Engineer: The target is a cupin domain-containing protein from Undibacterium, with this sequence: MAIPYLQSGQVCSVLPADVATDTLQSLALFKDPHLEVIRMVLPAGKTIPPHHVNGPITIHCLAGEVAVKSEQQTYSLDAGDLQYFAGGVEHQLEAMQASVLLVSIVLIPSSAS

The starting binder is a nanobody, numbered sequentially along its chain: QVQLVESGGGLVQAGGSLRLSCAASGSIPNVQMMGWYRQAPGKQRELVAAIFSTGAINYADSVKGRFTISRDNAKNTVYLQMNSLKPGDTAVYYCNLYLKRGRLLYEYWGQGTQVTVSS

A model of the two together, with the target as the first chain:
Amino acid sequence: MAIPYLQSGQVCSVLPADVATDTLQSLALFKDPHLEVIRMVLPAGKTIPPHHVNGPITIHCLAGEVAVKSEQQTYSLDAGDLQYFAGGVEHQLEAMQASVLLVSIVLIPSSAS
Amino acid sequence: QVQLVESGGGLVQAGGSLRLSCAASGSIPNVQMMGWYRQAPGKQRELVAAIFSTGAINYADSVKGRFTISRDNAKNTVYLQMNSLKPGDTAVYYCNLYLKRGRLLYEYWGQGTQVTVSS
Repeated sequence: MAIPYLQSGQVCSVLPADVATDTLQSLALFKDPHLEVIRMVLPAGKTIPPHHVNGPITIHCLAGEVAVKSEQQTYSLDAGDLQYFAGGVEHQLEAMQASVLLVSIVLIPSSAS
Repeated sequence: QVQLVESGGGLVQAGGSLRLSCAASGSIPNVQMMGWYRQAPGKQRELVAAIFSTGAINYADSVKGRFTISRDNAKNTVYLQMNSLKPGDTAVYYCNLYLKRGRLLYEYWGQGTQVTVSS
């Protein structure tokens, strides 16, 4: 059974203390016409291949450490760190250890293509 | 300046074993990861095994149970013990490491060593 999206005003725990981290799963917490918010759970060594989205994106590391490669530089995103990309900027991720990220995407309709 | 030197590749019959070594030279503070990737002709480079600064280890599913990664921190050397080799393991094997300086990670690669598994 799929986990339902958060409705307006509802609260969830992105990193629940009562759930073992090795059982925590990635899921979209909600998506509306303007914003998508995702919890990403990455085991050590997991990679997300180079990609981009049309709108601005933030990547907030809540636990662990993720390497983020973009524009010929690789950044370490430690717990507590947040990284921002403008729309269209390509990036690639690799987990340096088991990690939990909160990803927020501003959804911009594809209009020019 | 960091240099990575792989050794231990070669030709081996299916079912055999090889041990790869990768020694890192130079000043290497804050090593976040050392690992092995491989690339067969016409395929993309893929992770084989990695050991992280936390001690966590990750293996590709295709090698789990057959390959073992280990690290000698005093010598800044990573090893890959490859047992029960199959022809599908034939590839150039590359050593890889990340160094962390502040919020930047610097990636270094070795030159690669050929592993050929005959049927």

Where does it sit?

Analyst: On target strands carrying Gly45, Ala67, Thr74 to Ser76 and the acidic Glu65, Asp78, Asp81 and Glu94, and against loop residues Ala44, Met96 and Gln97. All structures and binding changes here are computed predictions, not measurements.

Engineer: The first trial makes Asn58Thr in the binder's CDR2 and Tyr98Trp in CDR3. Asn58 rests on target Gly45, while Tyr98 hydrogen-bonds to target Glu94 and touches Met96. If built, would this variant be expected to bind better than the start?

Analyst: Probably not; they are predicted to be about even, so the start stays. Thr58 grazes target Ala44, and Trp98 lies against target Thr74 and Met96. The larger ring's packing may offset the lost hydrogen bond.

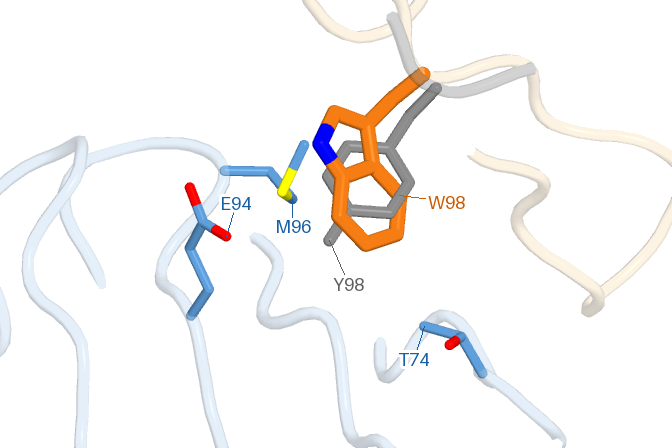
Tyr98Trp, with the old side chain gray, the new one orange, and target Thr74, Glu94 and Met96 blue. These views use one predicted model apiece and draw its polar contacts as dashes; some don't hold up in repeat predictions, and the text doesn't count them.

Engineer: Binder Lys100 forms salt bridges with target Glu65 and Asp78 and hydrogen-bonds to Ser76. How would you characterise the outcome of Lys100Phe?

Analyst: Greatly impaired binding is predicted. The variant has no reliable placement, so its contacts are unknown. A neutral ring probably cannot replace a positive charge between two carboxylates.

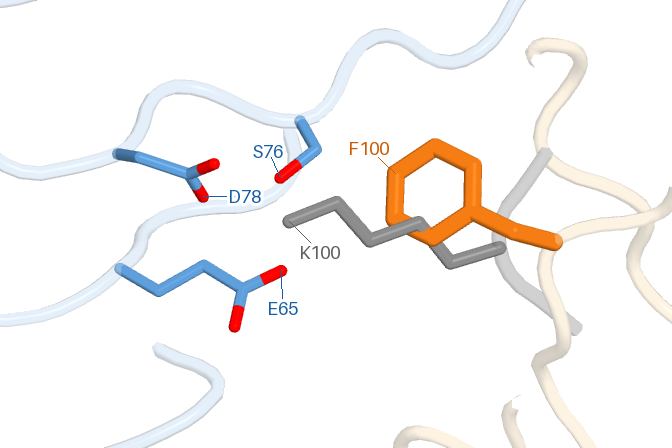
Lys100Phe laid onto the earlier design's pose, beside target Glu65, Ser76 and Asp78.

Engineer: Next, Lys100Arg changes that same lysine, alongside Phe52Tyr in CDR2, where Phe52 touches target Ala44, Gly45 and Met96. Compared with the start, is weaker binding predicted?

Analyst: No, better binding is predicted, and this becomes the best design so far. Arg100 keeps the lysine's partners. Tyr52 stays against target Gly45 and Met96 and adds a hydrogen bond to Glu94. Both the added hydroxyl and arginine's broader charged group plausibly suit this acidic surface, but the trial doesn't separate them.

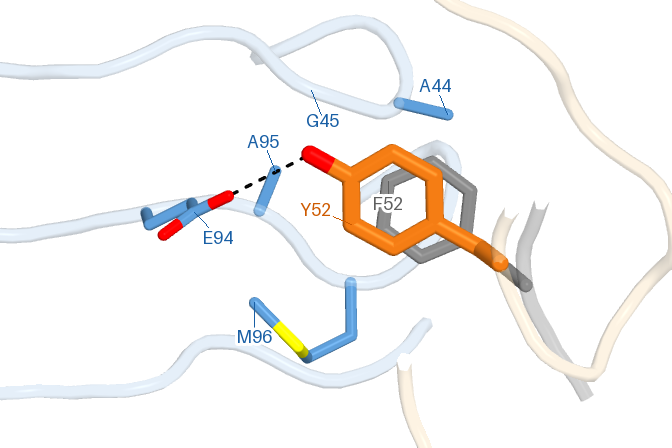
Phe52Tyr with target Ala44, Gly45, Glu94 and Met96.

Engineer: Glu107 in CDR3 now only brushes target Lys69. Assuming Glu107Trp were built, would it beat the best design so far?

Analyst: Probably not; its predicted binding falls far short, with no dependable pose. So faint a contact doesn't explain that, though the added bulk or lost charge may matter.

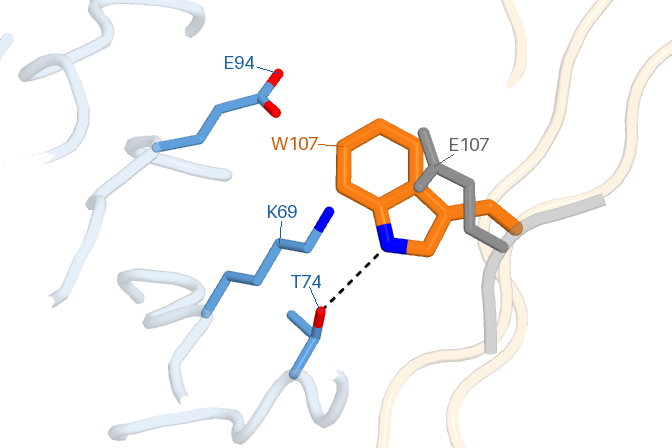
Glu107Trp with target Lys69, Thr74 and Glu94.

Engineer: Binder Asn58 hydrogen-bonds to the backbone of target Gly45. Binder Arg103 pairs backbones with target Ser76 and forms a salt bridge with Asp81. Characterise Asn58Gly with Arg103Gly.

Analyst: Predicted binding is essentially unchanged, so neither edit is kept. Gly58 only skims the target, and Gly103 loses the salt bridge but retains the backbone bond, which needs no side chain. New contacts may compensate: binder Tyr37 bonds to target Glu94, and binder Leu47 meets target Gly45 and Thr47.

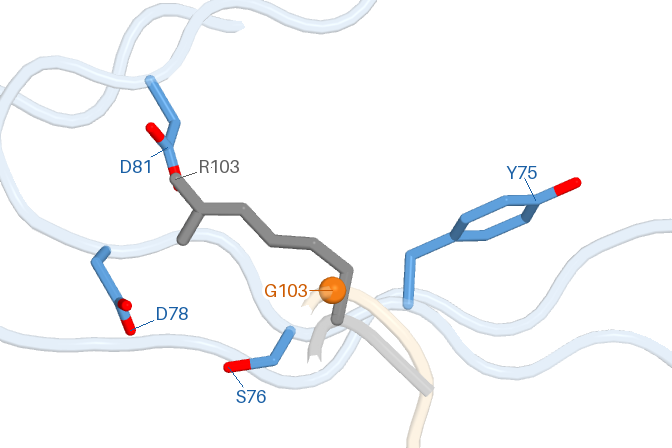
Arg103Gly with target Tyr75, Ser76, Asp78 and Asp81.

Engineer: Take Tyr52Trp with Ala56Gly. Tyr52 has its bond to target Glu94, while Ala56 hardly reaches target Ala44. Against the best design so far, is weaker binding expected?

Analyst: Yes, weaker binding is expected. Trp52 lies on target Met96 and bonds to its backbone, giving up Glu94 and Gly45, while Gly56 makes no lasting contact. Binder Thr54 and Asn58 also lose their earlier partners, so the bigger ring or the flexible glycine may shift CDR2.

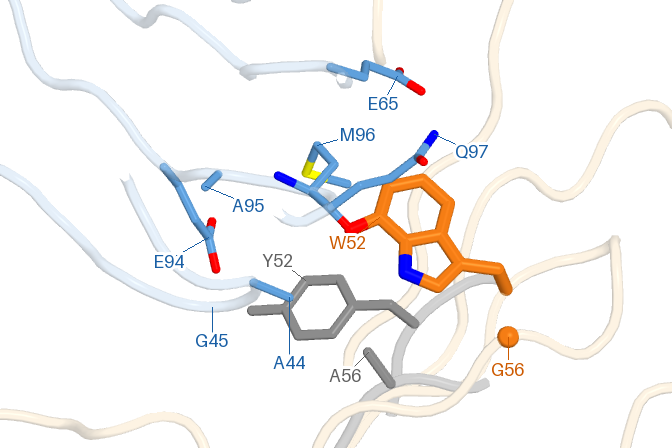
Tyr52Trp and Ala56Gly with target Ala44, Gly45, Glu94, Met96 and Gln97.

Engineer: Now Thr54Ser with Asn58Val. Thr54 leans on target Gln97, and Asn58 bonds to target Gly45. If built, would this outdo the best design so far?

Analyst: Most likely, yes; predicted binding improves, and both edits carry forward. Ser54 still touches target Gln97, and Val58 settles against target Ala44. A small nonpolar side chain may suit that alanine's methyl group, though either edit could be responsible.

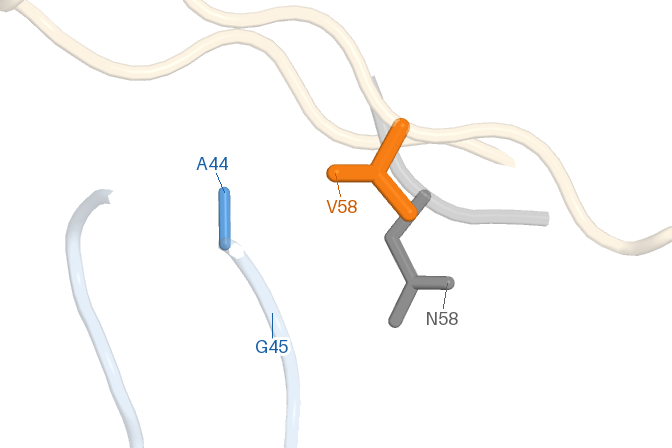
Asn58Val with target Ala44 and Gly45.

Engineer: Binder Arg103 now forms salt bridges with both target Asp78 and Asp81. What is the binding outcome of Arg103Lys?

Analyst: About unchanged in the prediction, so arginine stays. Lys103 makes the same salt bridges and the backbone bond to target Ser76, suggesting that arginine's particular shape is unnecessary here.

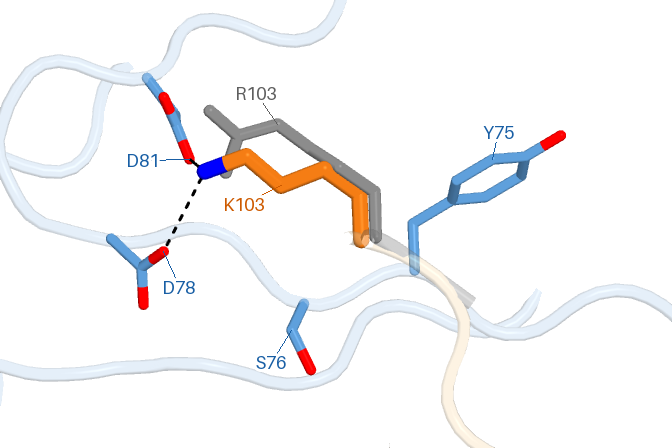
Arg103Lys with target Tyr75, Ser76, Asp78 and Asp81.

Engineer: Tyr52Arg comes with Leu104Phe. Tyr52 spans target Gly45, Glu94 and Met96, and Leu104 in CDR3 rests on target Tyr75. Would you expect this to bind less well than the best design so far?

Analyst: Yes, far weaker binding is expected, and no trustworthy pose emerges. Arginine could in principle pair with target Glu94, but may miss the ring's packing. Phe104 could also be at fault.

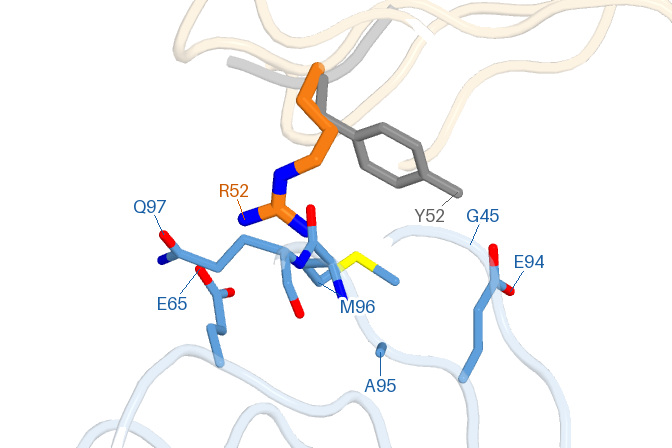
Tyr52Arg laid onto the earlier design's pose, near target Gly45, Glu65, Glu94 and Met96.

Engineer: Binder Tyr98 sits against target Glu94 and Met96, hydrogen-bonding to the glutamate. Would Tyr98His, if built, beat the best design so far?

Analyst: Probably not; it is predicted to bind less well. His98 scarcely reaches either residue. The shorter side chain seems to loosen the hold on target Glu94, with nothing in this design making up for it.

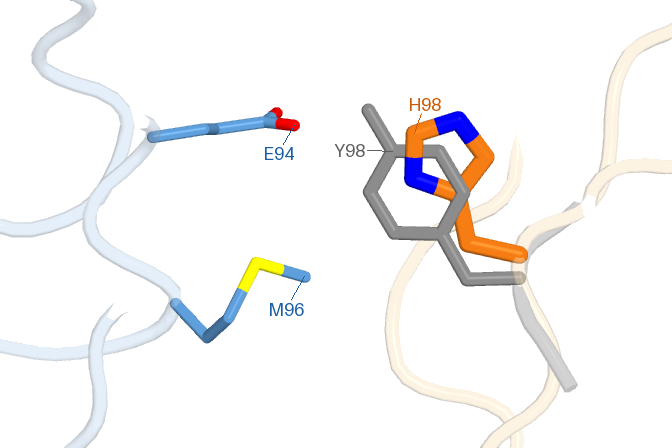
Tyr98His with target Glu94 and Met96.

Engineer: Characterise Tyr52Leu, which replaces the ring contacting target Gly45, Glu94 and Met96.

Analyst: Severely impaired binding is predicted, without a convincing placement. Leucine offers neither a flat face nor a hydroxyl, so hydrophobicity alone appears insufficient here.

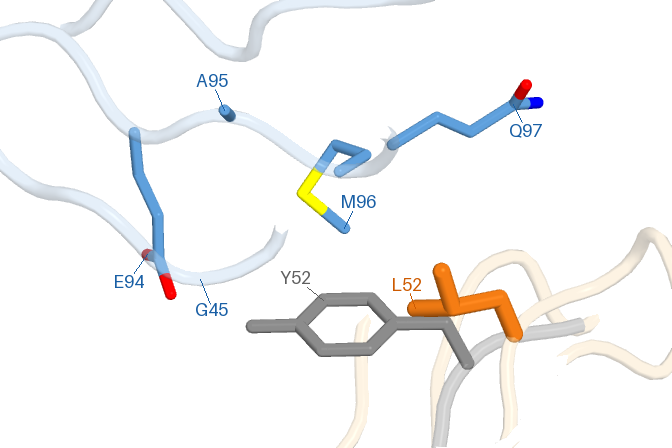
Tyr52Leu with target Gly45, Glu94, Ala95 and Met96.

Engineer: Tyr52Phe and Val58Asn restore two starting residues, replacing the tyrosine bonded to target Glu94 and the valine on target Ala44. Is this variant expected to bind less well than the best design so far?

Analyst: Yes, weaker binding is predicted. Phe52 still covers target Gly45 and Met96 but cannot hydrogen-bond to Glu94, and Asn58 just grazes target Gly45. This fits a useful role for the hydroxyl, the valine or both.

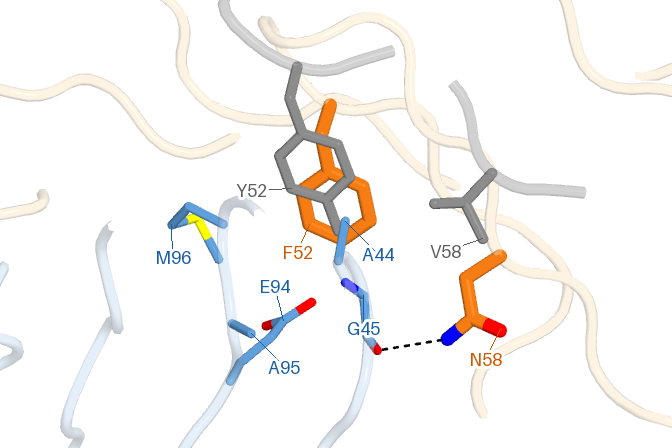
Tyr52Phe and Val58Asn with target Ala44, Gly45, Glu94 and Met96.

Engineer: Met33 in CDR1 has no consistent contact with the target. Assuming Met33Lys were built, would it be expected to bind better than the best design so far?

Analyst: Most likely, yes, according to the prediction, and the edit is kept. Lys33 forms a salt bridge with target Glu94. The likely gain comes from giving an idle position a charge that complements a nearby acid. Binder Arg100 and Leu105 also pick up contacts with target Ser76.

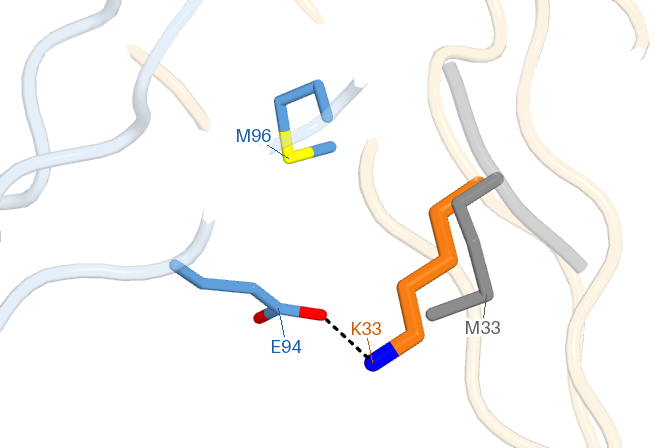
Met33Lys with target Glu94 and Met96.

Engineer: Pro29 in CDR1 makes no lasting target contact, while binder Tyr98 still bonds to target Glu94 and touches Met96. Characterise Pro29Tyr with Tyr98Ile.

Analyst: Improved binding is predicted, and both edits carry forward. The contacts don't readily explain it: Tyr29 has no steady partner, and Ile98 only brushes target Glu94 and Met96, although binder Tyr52 now also presses against that glutamate. Perhaps binder Lys33 makes the old hydrogen bond dispensable, but neither edit can be credited alone.

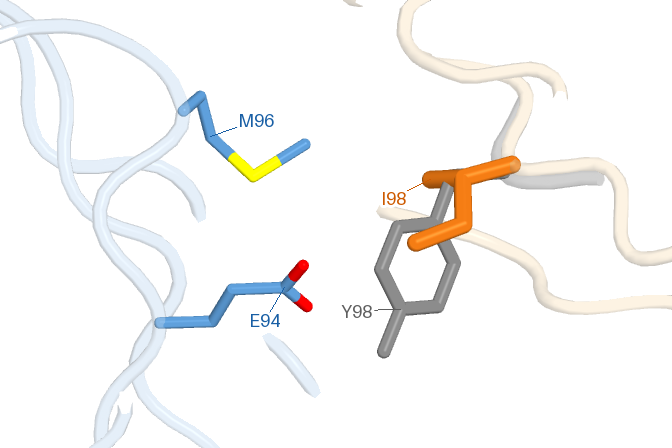
Tyr98Ile with target Glu94 and Met96.

Engineer: Consider Tyr52Leu with Leu105Phe. Tyr52 contacts target Gly45, Glu94 and Met96. Leu105 in CDR3 nestles among target Ala67, Thr74, Tyr75 and Ser76, pairing backbones with Thr74. Relative to the best design so far, is weaker binding predicted?

Analyst: Yes, much weaker binding is expected. Phe105 keeps those contacts except target Tyr75. Leu52 touches target Ala44 and Met96 but loses Gly45 and Glu94, and binder Ser54 lets go of target Met96 and Gln97. Since Tyr52Leu alone also fares badly, it is the likelier cause.

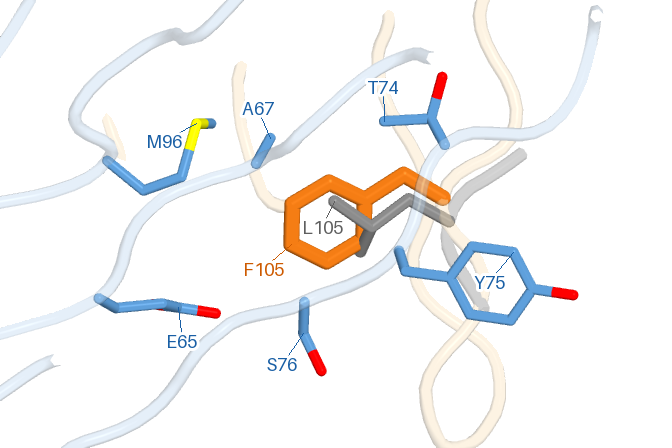
Leu105Phe with target Ala67, Thr74, Tyr75 and Ser76.

Engineer: Lys33Tyr and Arg103Met replace the lysine paired with target Glu94 and the arginine paired with target Asp78 and Asp81. If built, would this beat the best design so far?

Analyst: Probably not; predicted binding falls far short, and the pose is unresolved. Both edits remove positive charges facing acids. Glycine's tolerance at binder position 103, in an earlier paired edit, points toward Lys33Tyr, but that remains an inference.

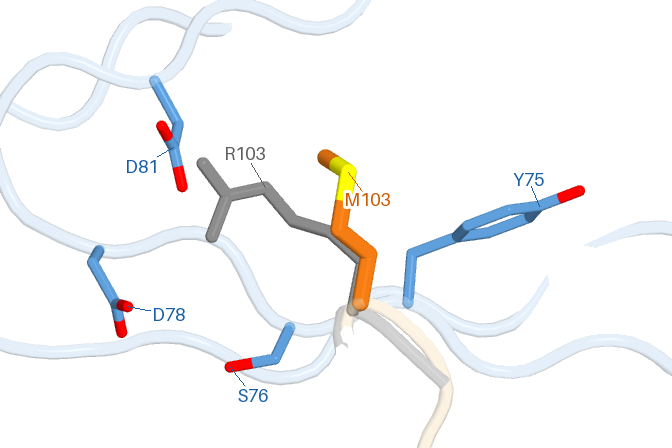
Arg103Met with target Tyr75, Ser76, Asp78 and Asp81.

Engineer: Which design is best overall?

Analyst: The one carrying Pro29Tyr, Met33Lys, Phe52Tyr, Thr54Ser, Asn58Val, Tyr98Ile and Lys100Arg. It is predicted to bind far better than the start, with a confidently modelled interface. Its sequence is: QVQLVESGGGLVQAGGSLRLSCAASGSIYNVQKMGWYRQAPGKQRELVAAIYSSGAIVYADSVKGRFTISRDNAKNTVYLQMNSLKPGDTAVYYCNLILRRGRLLYEYWGQGTQVTVSS

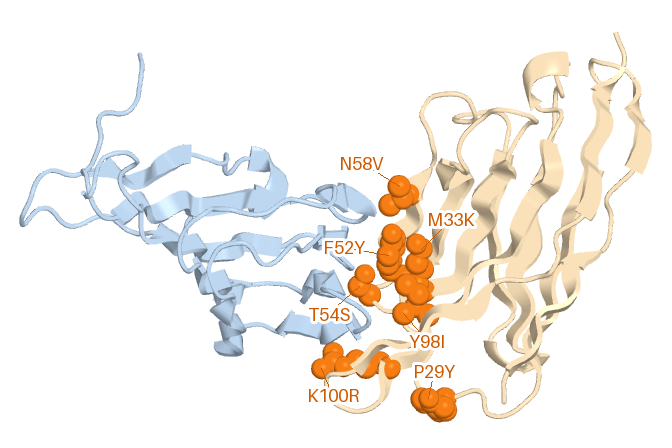
The whole final complex, with the target pale blue, the binder pale orange and side chains that differ from the start as orange spheres.

Engineer: What does this target want from a binder?

Analyst: The predictions favor positive side chains facing its acids: lysine at binder position 33 for target Glu94, and arginine, or possibly lysine, at 100 for target Glu65 and Asp78. Binder position 103 is more forgiving, perhaps because its bond to target Ser76 uses the backbone. At binder position 52 they favor tyrosine, whose ring covers target Gly45 and Met96 while its hydroxyl reaches Glu94.

Around these, the favored design sets compact Ser54 and Val58 against the target's loops, bonds Gln32 to target Glu65, and lays Leu104 and Leu105 along the target's Thr74 to Ser76 strand. The predictions argue against leucine at binder position 52, histidine at 98, phenylalanine at 100 and tryptophan at 107. Less certainly, since the evidence comes from paired edits, they discourage other replacements for Tyr52 and removing the charge from Lys33.